# Changes to a minibinder for a hemerythrin-like domain protein

The target is a hemerythrin-like domain-containing protein from Dysgonomonadaceae.

Target sequence: MNQNRYKLDDVDYLPFMFGIEKIDSDHRHLIGIFNRMSEKADQEESTDFIKIIDELEKYSNFHFANEETLMKKANFDEIEEHVIQHQIFRQKINDFKTSIQFGSSTLEVEIVVFLRKWLLKHIIECDAKYVSSIKEYLNREEKNNLL

Starting binder: SEYVEELLEEFVALLREYAEVEENDPDDFDEQMELLDRMFQLMMQMTRILRESGDEEEQERIAGEIVSEIVRNLPQ

Co-folded model of the target and the binder:
């Protein structure tokens, strides 16, 4: 039981997934937080699990703000749908924190399973859609800075 | 590279299967999760190979193809 079943070991490889350095770095950091959260759920230590959920909430809000800023600047045409997905995540995190605080003793594994699916699904389905628009914007900004 | 192209083909096959499951059985959480995990592992494997090769143009090309296939195959 030394190995976490949902571990994403090689976080250094994620920076090449989309080729947007800030976003790929954020995703790498989120996966690191998720891996630590998954380890704490396996260890039966609820106090540390609550702290890691708070850390995930804070970093995901930071990441969502970065994405939304870039999507706005890039004029990405599906930004409203993407923001709705961010709101669903925020609400779900709040629900999880409330359930743990109320003394629900069995939710940590359910939370880890839900968050793993949400994270992978969001990166693959939602974030991939903005890549072309954001890369185009960033390339224009790079050219302007060099001139 | 030849091996990375095989991995990309496998990724696209999983992506199409995932799109079918999501459309036909959106409540099958376990099947969706298994397919997402396998897709993510393939993406990490391709990225690892390409980083070790040091071929920046190939890295960028494959990343672009992954994104294009995702957009082409996944609904809205």
């Amino acid at each position: 039981m030394n190995q976490n079943r949902y571990k994403l070991d090689d976080v250094d490889y994620l920076p090449f997934m989309f080729g947007i350095e800030k976003i790929d770095s954020d995703h790498r950091h989120l996966i690191g937080i998720f891996n630590r959260m998954s380890e704490k759920a396996d260890q039966e230590e609820s106090t540390d699990f609550i702290k890691i959920i708070d850390e995930l909430e804070k970093y995901s809000n930071f990441h969502f703000a970065n994405e939304e800023t870039l999507m706005k600047k890039a004029n990405f045409d599906e930004i409203e749908e993407h923001v709705i997905q961010h709101q669903i995540f925020r609400q779900k995190i709040n629900d999880f924190k409330t359930s743990i605080q109320f003394g629900s003793s069995t939710l940590e594994v359910e939370i880890v399973v839900f968050l793993r699916k949400w994270l992978l699904k969001h990166i693959i389905e939602c974030d991939a859609k903005y890549v072309s628009s954001i890369k185009e914007y960033l390339n224009r900004e790079e050219k302007n800075n060099l001139l | 590279s030849e091996y990375v192209e095989e991995l990309l083909e496998e990724f696209v096959a999983l992506l199409r299967e995932y799109a079918e499951v999501e459309e036909n059985d959106p409540d099958d959480f376990d099947e969706q999760m298994e397919l997402l995990d396998r897709m993510f592992q393939l993406m990490m494997q391709m990225t690892r190979i390409l980083r070790e090769s040091g071929d920046e143009e190939e890295q960028e090309r494959i990343a672009g193809e992954i994104v294009s296939e995702i957009v082409r195959n996944l609904p809205q």

All structures and outcomes here are computed, not measured: better or worse means only how favorably a structure prediction model judges each variant's interface.

1. The first trial makes three changes to the starting design: F40W, A63G and G64D. F40, in the binder's helix 2, packs against the target's L8, L14, M17, I31 and L120. In helix 3, A63 only grazes the target's F16 and M17, and G64 has no steady contact. Would this variant outcompete the starting design for the target? Yes, plausibly it would, by a clear margin, and it becomes the current lead. W40 now packs on M17, I31, L120, I123 and I124, while D64 forms a salt bridge with the target's K135. A larger aromatic side chain and a new charge pair probably both suit this surface, but the trial cannot divide the credit.

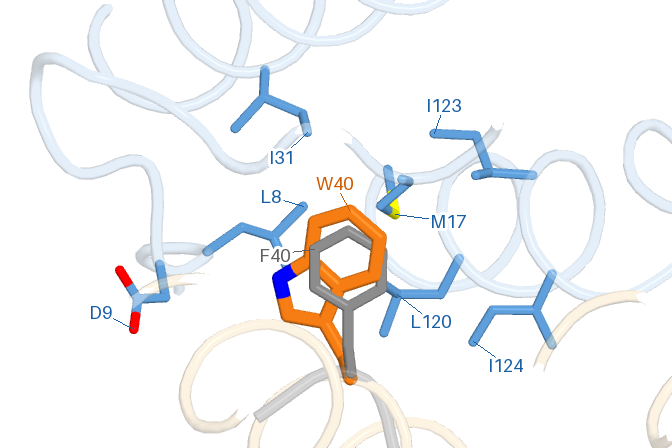
Close-up of F40W, with the old side chain in gray, the new one in orange and the target's L8, D9, M17, I31, L120, I123 and I124 in blue. Only one of the repeated predictions is pictured each time, with dashes for its possible hydrogen bonds; the text counts only contacts that most of the models share.

2. Next come L36F, T47W and R48T, all in helix 2. In the current lead, L36 packs on the target's L120 and K121, T47 rests on P15, and R48 has a salt bridge with D9. Can you tell me, please, whether binding to the target gets worse or better with this variant? Much worse, most likely, so the lead stays. The model finds no placement it trusts, so the new contacts cannot be read. One possible reason is that the added bulk of F36 and W47 is hard to fit at two positions already in contact.

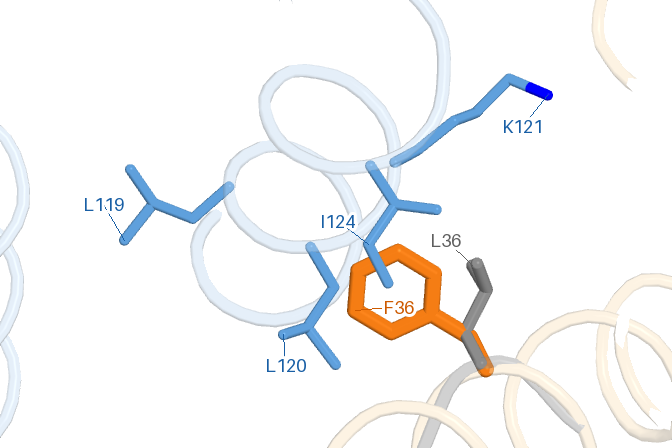
Close-up of L36F, laid onto the earlier design's pose, with the target's L119, L120, K121 and I124.

3. What about E22A, F29S and E52R? E22, in helix 1, has a salt bridge with the target's K121 but also sits near E125, which carries the same charge. F29 lightly touches K117, and E52 has no steady contact. Is this variant a weaker or stronger partner for the target? Apparently neither; the prediction is about level, and the lead is kept. None of the three new residues holds a steady contact, and the binder's Y18 loses its hydrogen bond to K121. Perhaps E22's attraction to K121 is partly cancelled by repulsion from E125, so that removing it costs little.

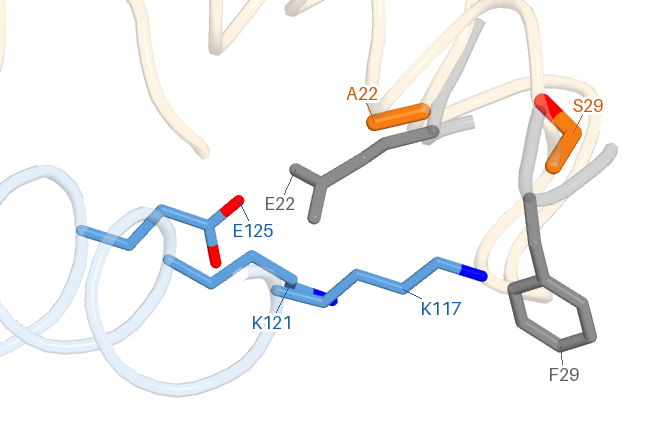
Close-up of E22A and F29S, with the target's K117, K121 and E125.

4. This trial pairs M44V in helix 2 with V67P in helix 3. M44 packs on the target's D9 and M17; V67 packs on F18 and V131. Would the M44V, V67P variant outcompete the current lead? Yes, plausibly it would, again clearly, and it becomes the new lead. V44 still packs on D9, and P67 touches A128 as well as F18 and V131. Nearby, G63 gains a hydrogen bond from its backbone to K135, T47 reaches L14, and R48 trades its salt bridge with D9 for packing on Y13. A nonpolar residue at 67 likely suits that nonpolar patch, though neither change is tested alone.

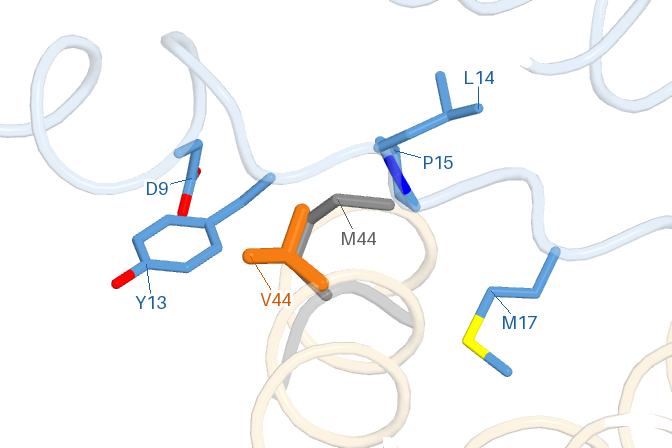
Close-up of M44V, with the target's D9, Y13, L14, P15 and M17.

5. Now T47F, R51D and P67I are tried together. T47 packs on the target's L14 and M17. R51 makes a hydrogen bond to the backbone of D12, though it lies near the like-charged R28. P67 packs on F18, A128 and V131. Does binding to the target get worse or better? Worse, most likely, and plainly so; the lead stays. F47 keeps only M17, D51 just brushes P15 and F16, and I67 holds the same three residues as before. G63's hydrogen bond to K135 and V71's packing on K129 also go. The loss of R51's hydrogen bond to D12 is a likely contributor.

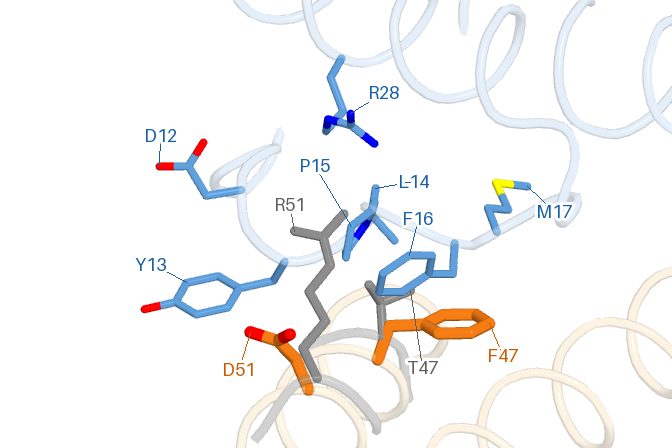
Close-up of T47F and R51D, with the target's D12, Y13, L14, P15, F16, M17 and R28.

6. F29Y, I66L and L74F follow. F29 and I66 make only slight contact, with the target's K117 and F18 respectively, while L74, in the loop at the binder's end, packs on E125. Is this variant a weaker or stronger partner? Weaker, it appears, by a clear margin, so the lead holds. Yet Y29 gains a hydrogen bond to the backbone of V113 and packs on V113 and K117. L66 grazes M17, and F74 still packs on E125. Y18 loses its hydrogen bond to E125, which may matter, but the contacts do not fully explain the result.

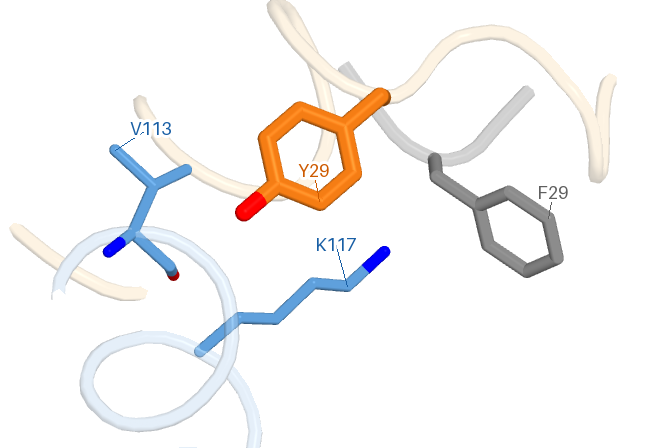
Close-up of F29Y, with the target's V113 and K117.

7. R48M and L50N are both in helix 2. R48 packs on the target's Y13, and L50 lightly touches M17. Would the R48M, L50N variant outcompete the current lead? No, plausibly it would lose heavily, and the lead is unchanged. The binder settles in a different pose, where M48 packs on L14 and N50 has no steady contact. Polar N50 may suit the surroundings of M17 less well than leucine, but with the whole pose altered, neither change can be singled out.

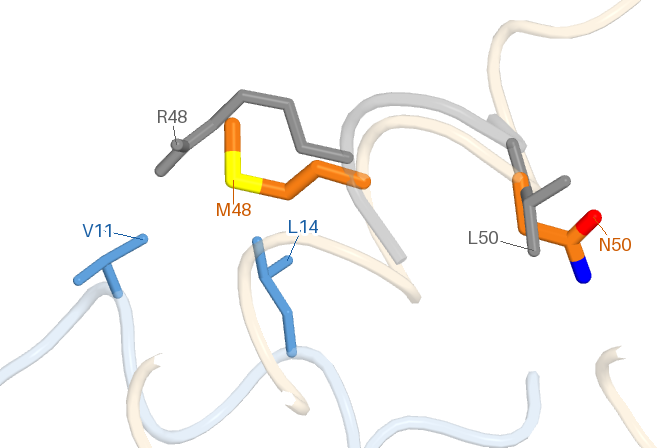
Close-up of R48M and L50N, the old binder laid onto the new pose, with the target's V11 and L14.

8. M43I is joined by I66W. M43, in helix 2, packs on the target's I124, and I66, in helix 3, just touches F18. Can you tell me whether binding gets worse or better with this variant? Much worse, most likely; the lead remains. I43 packs on both P15 and I124, but W66 finds no steady contact and the pose is different. Since I43 remains in nonpolar company, the bulk of W66 is a plausible source of trouble, though the trial does not isolate it.

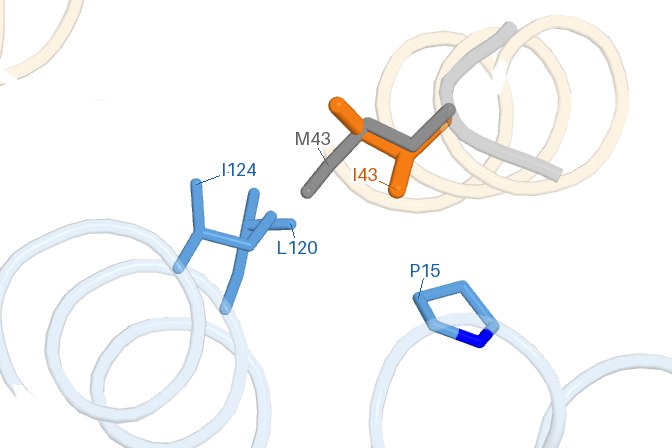
Close-up of M43I, the old binder laid onto the new pose, with the target's P15, L120 and I124.

9. Here the changes are R48N, R51E and P67S. R48 packs on the target's Y13, R51 holds the backbone of D12 by a hydrogen bond, and P67 packs on F18, A128 and V131. Is this variant a weaker or stronger partner for the target? Weaker, it appears, and plainly, so the lead stays. N48 only skims V11 and D12. E51 packs on Y13, L14 and F16 and hydrogen-bonds to the backbone of L14, but S67 keeps only V131, and G63 loses its bond to K135. Small, polar S67 probably covers the nonpolar patch less well.

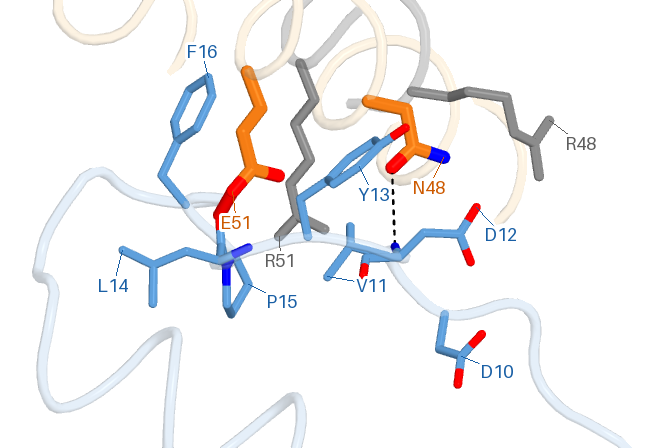
Close-up of R51E and R48N, with the target's D10, V11, D12, Y13, L14, P15 and F16.

10. E60Y and D64V both fall in helix 3. E60 barely meets the target's K135, while D64 has a salt bridge with it. Would this variant outcompete the current lead? No, plausibly it would lose by a wide margin, and the lead is retained. Neither Y60 nor V64 has a steady contact. The pose shifts, E22 moves its salt bridge from K121 to K117, and Y18 gives up its hydrogen bond to E125 to pack on K117. Uncharged V64 cannot pair with K135, a likely part of the loss.

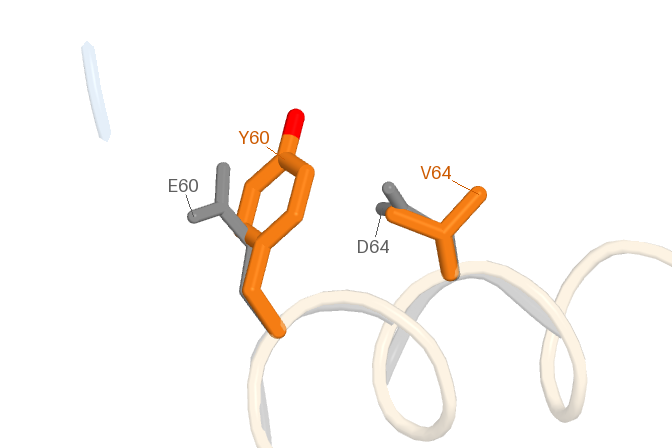
Close-up of E60Y and D64V, the old binder laid onto the new pose, with no target residue close enough to be drawn.

11. D37V, W40F and R51E all change helix 2. D37 has a salt bridge with the target's R116, W40 packs on F16, I31, L120 and I123, and R51 hydrogen-bonds to the backbone of D12. Does binding get worse or better? Worse, most likely, by a clear step; the lead stands. V37 barely touches R116 and L120, F40 packs on L14, L120, I123 and I124, and E51 packs on Y13. M43 loses I124, and T47 loses L14. As in the earlier trials that replace R51, its hydrogen bond to D12 disappears, which may be part of the cause.

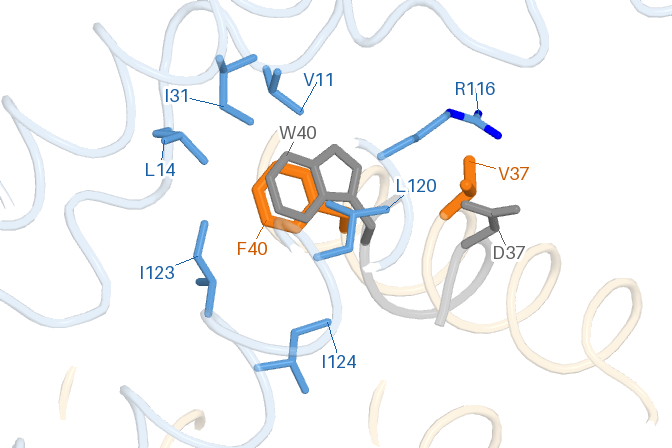
Close-up of W40F and D37V, with the target's V11, L14, I31, R116, L120, I123 and I124.

12. The next pair is M33R in helix 2 and D64E in helix 3. M33 packs on the target's K117, and D64 forms its salt bridge with K135. Is the M33R, D64E variant a weaker or stronger partner? Much weaker, it appears, so the lead is kept. The pose is different: R33 now has a salt bridge with D42, a hydrogen bond to the backbone of S38, and packing on V109, V112 and V113, while E64 has no steady contact. In the original pose R33 would face the like-charged K117, which may help push the binder elsewhere.

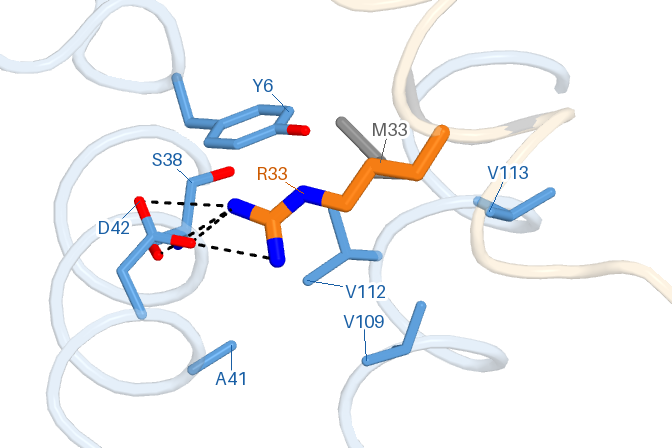
Close-up of M33R, the old binder laid onto the new pose, with the target's Y6, S38, A41, D42, V109, V112 and V113.

13. W40F, G63A and P67V restore three residues of the starting design. W40 packs on the target's F16, I31, L120 and I123, G63 offers a backbone hydrogen bond to K135, and P67 packs on F18, A128 and V131. Would this variant outcompete the current lead? No, plausibly it would fall far short, and the lead holds. F40 packs on L8, I31 and L120, A63 packs on M17 without the bond to K135, and V67 loses A128. The smaller ring of F40 probably fills the nonpolar site less well, but all three changes may contribute.

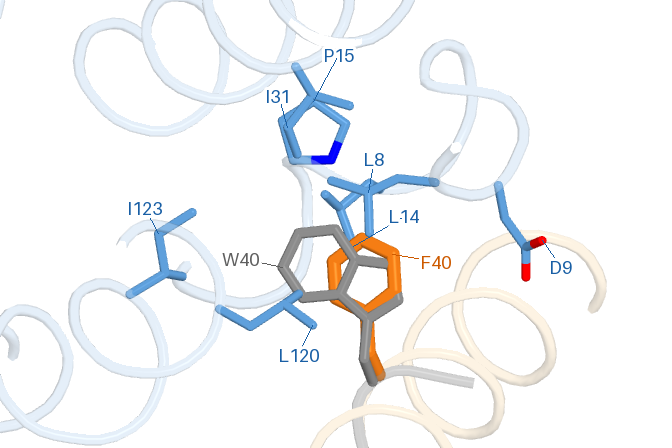
Close-up of W40F, with the target's L8, D9, L14, P15, I31, L120 and I123.

14. Y18D in helix 1 is combined with V71M in helix 3. Y18 hydrogen-bonds to the target's K121 and E125, and V71 packs on K129. Can you tell me whether binding gets worse or better? Much worse, most likely; the lead is not replaced. M71 still packs on K129, but D18 sits near the like-charged E125, and G63 loses its backbone bond to K135. Repulsion in place of Y18's hydrogen bonds is a likely reason.

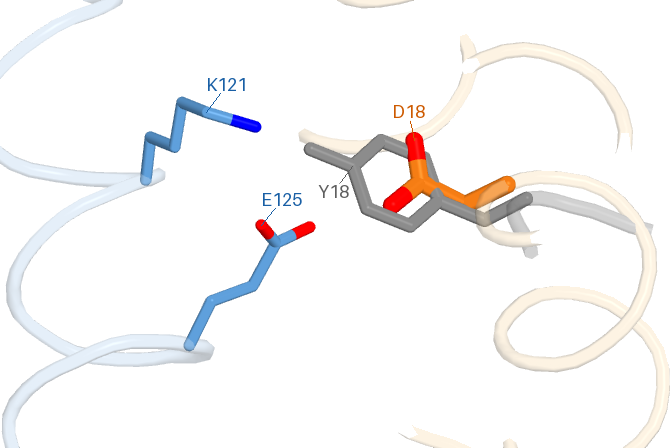
Close-up of Y18D, with the target's K121 and E125.

15. E22R, Q41N and V44N are tested together. E22 has its salt bridge with the target's K121 beside the like-charged E125, Q41 slightly touches D9, and V44 packs on D9. Is this variant a weaker or stronger partner for the target? Apparently neither; the two look evenly matched, and the lead is kept. R22 now pairs with E125, N41 has no steady contact, and N44 still packs on D9. With K121 and E125 both close by, position 22 can probably find a partner with either charge.

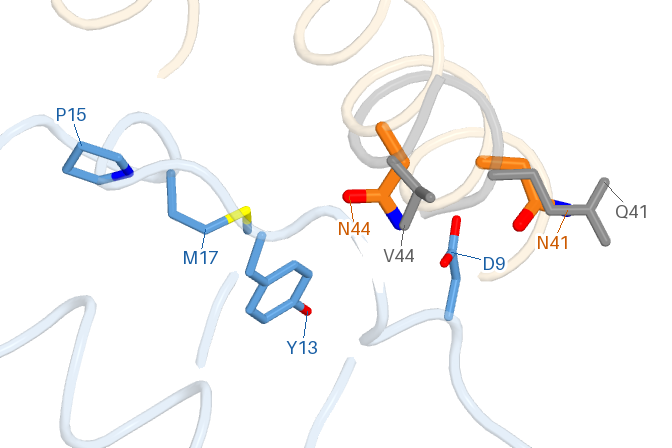
Close-up of V44N and Q41N, with the target's D9, Y13, P15 and M17.

16. E22K, M43W and I70Y make up this trial. E22 pairs with the target's K121, M43 packs on I124, and I70, in helix 3, packs on I124 and A128. Would this variant outcompete the current lead? No, plausibly it would lose by a large margin, so the lead stays. No reliable pose emerges, and new contacts cannot be described. Large W43 and Y70 may crowd the space around I124, but that remains a guess.

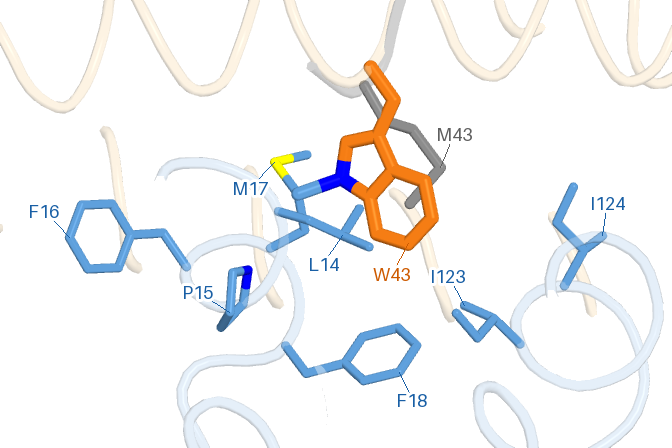
Close-up of M43W, with the target's L14, P15, F16, M17, F18, I123 and I124.

17. D37L, W40Y and Q41N return to helix 2. D37 has a salt bridge with the target's R116, W40 packs on F16, I31, L120 and I123, and Q41 just reaches D9. Does binding get worse or better? Most likely neither; the prediction is about even, and the lead remains. L37 packs on R116 and L120, Y40 packs on L8, I31 and L120 and hydrogen-bonds to the backbone of D9, and N41 still grazes D9. The new packing and hydrogen bond may make up for the lost salt bridge.

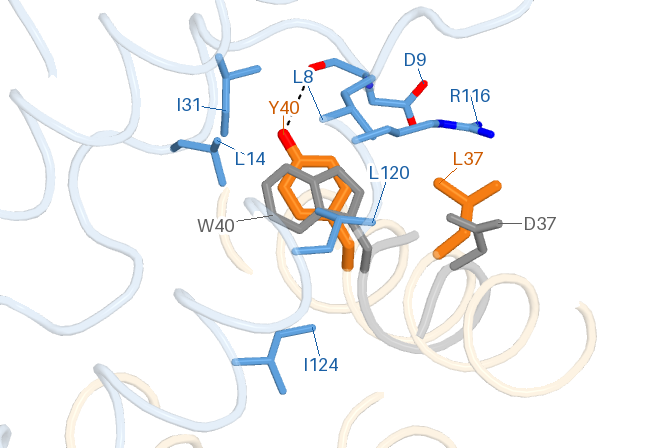
Close-up of W40Y and D37L, with the target's L8, D9, L14, I31, R116, L120 and I124.

18. V44D and I66V are the changes here. V44 packs on the target's D9, and I66 has slight contact with F18. Is the V44D, I66V variant a weaker or stronger partner? Far weaker, it appears, and the lead is unchanged. D44 barely touches Y13 and L14, and V66 has no steady contact. A negative charge close to D9 is probably unfavorable, whereas uncharged N44 is part of a variant that holds level.

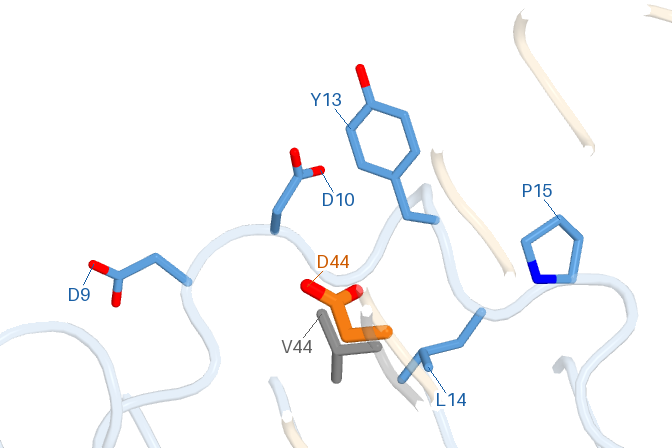
Close-up of V44D, with the target's D9, D10, Y13, L14 and P15.

Which design is the overall best? It is the lead set by the fourth trial, carrying F40W, M44V, A63G, G64D and V67P, and it is predicted to be far better than the starting design.

Final design: SEYVEELLEEFVALLREYAEVEENDPDDFDEQMELLDRMWQLMVQMTRILRESGDEEEQERIGDEIPSEIVRNLPQ

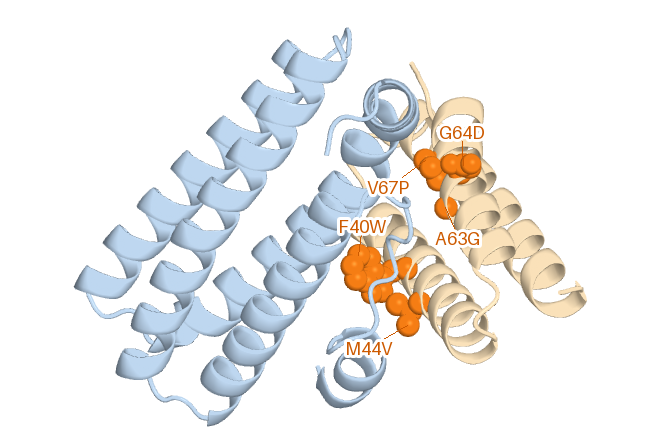
The whole final complex, with the target in pale blue, the binder in pale orange, and the side chains that differ from the start as orange spheres.

What does this target want from a binder? The predictions favor a large aromatic residue at 40, against the target's I31 and L120. Tryptophan is in the best design, and tyrosine holds level alongside other changes. Phenylalanine appears only in variants that lose to the lead, never alone. At 67, compact, nonpolar proline suits F18, A128 and V131; isoleucine, valine and serine all sit in losing combinations.

Where do polar and charged side chains help? The predictions favor aspartate at 64, facing K135, with glycine beside it at 63; tyrosine at 18, near K121 and E125; and arginine at 51, holding the backbone of D12. Every variant that replaces one of these in the lead falls behind, though always with other changes present. Position 22 is more forgiving: alanine and arginine each appear in variants that stay level. So is 37, where leucine does too.

What is best avoided? The predictions speak against a negative charge at 44, near D9, and a positive one at 33, near K117. They also give reason for caution with bulky aromatics at 43, 47, 66 and 70, since each appears only in losing variants. Because most changes were tested in groups, these are leads to test singly, not settled rules.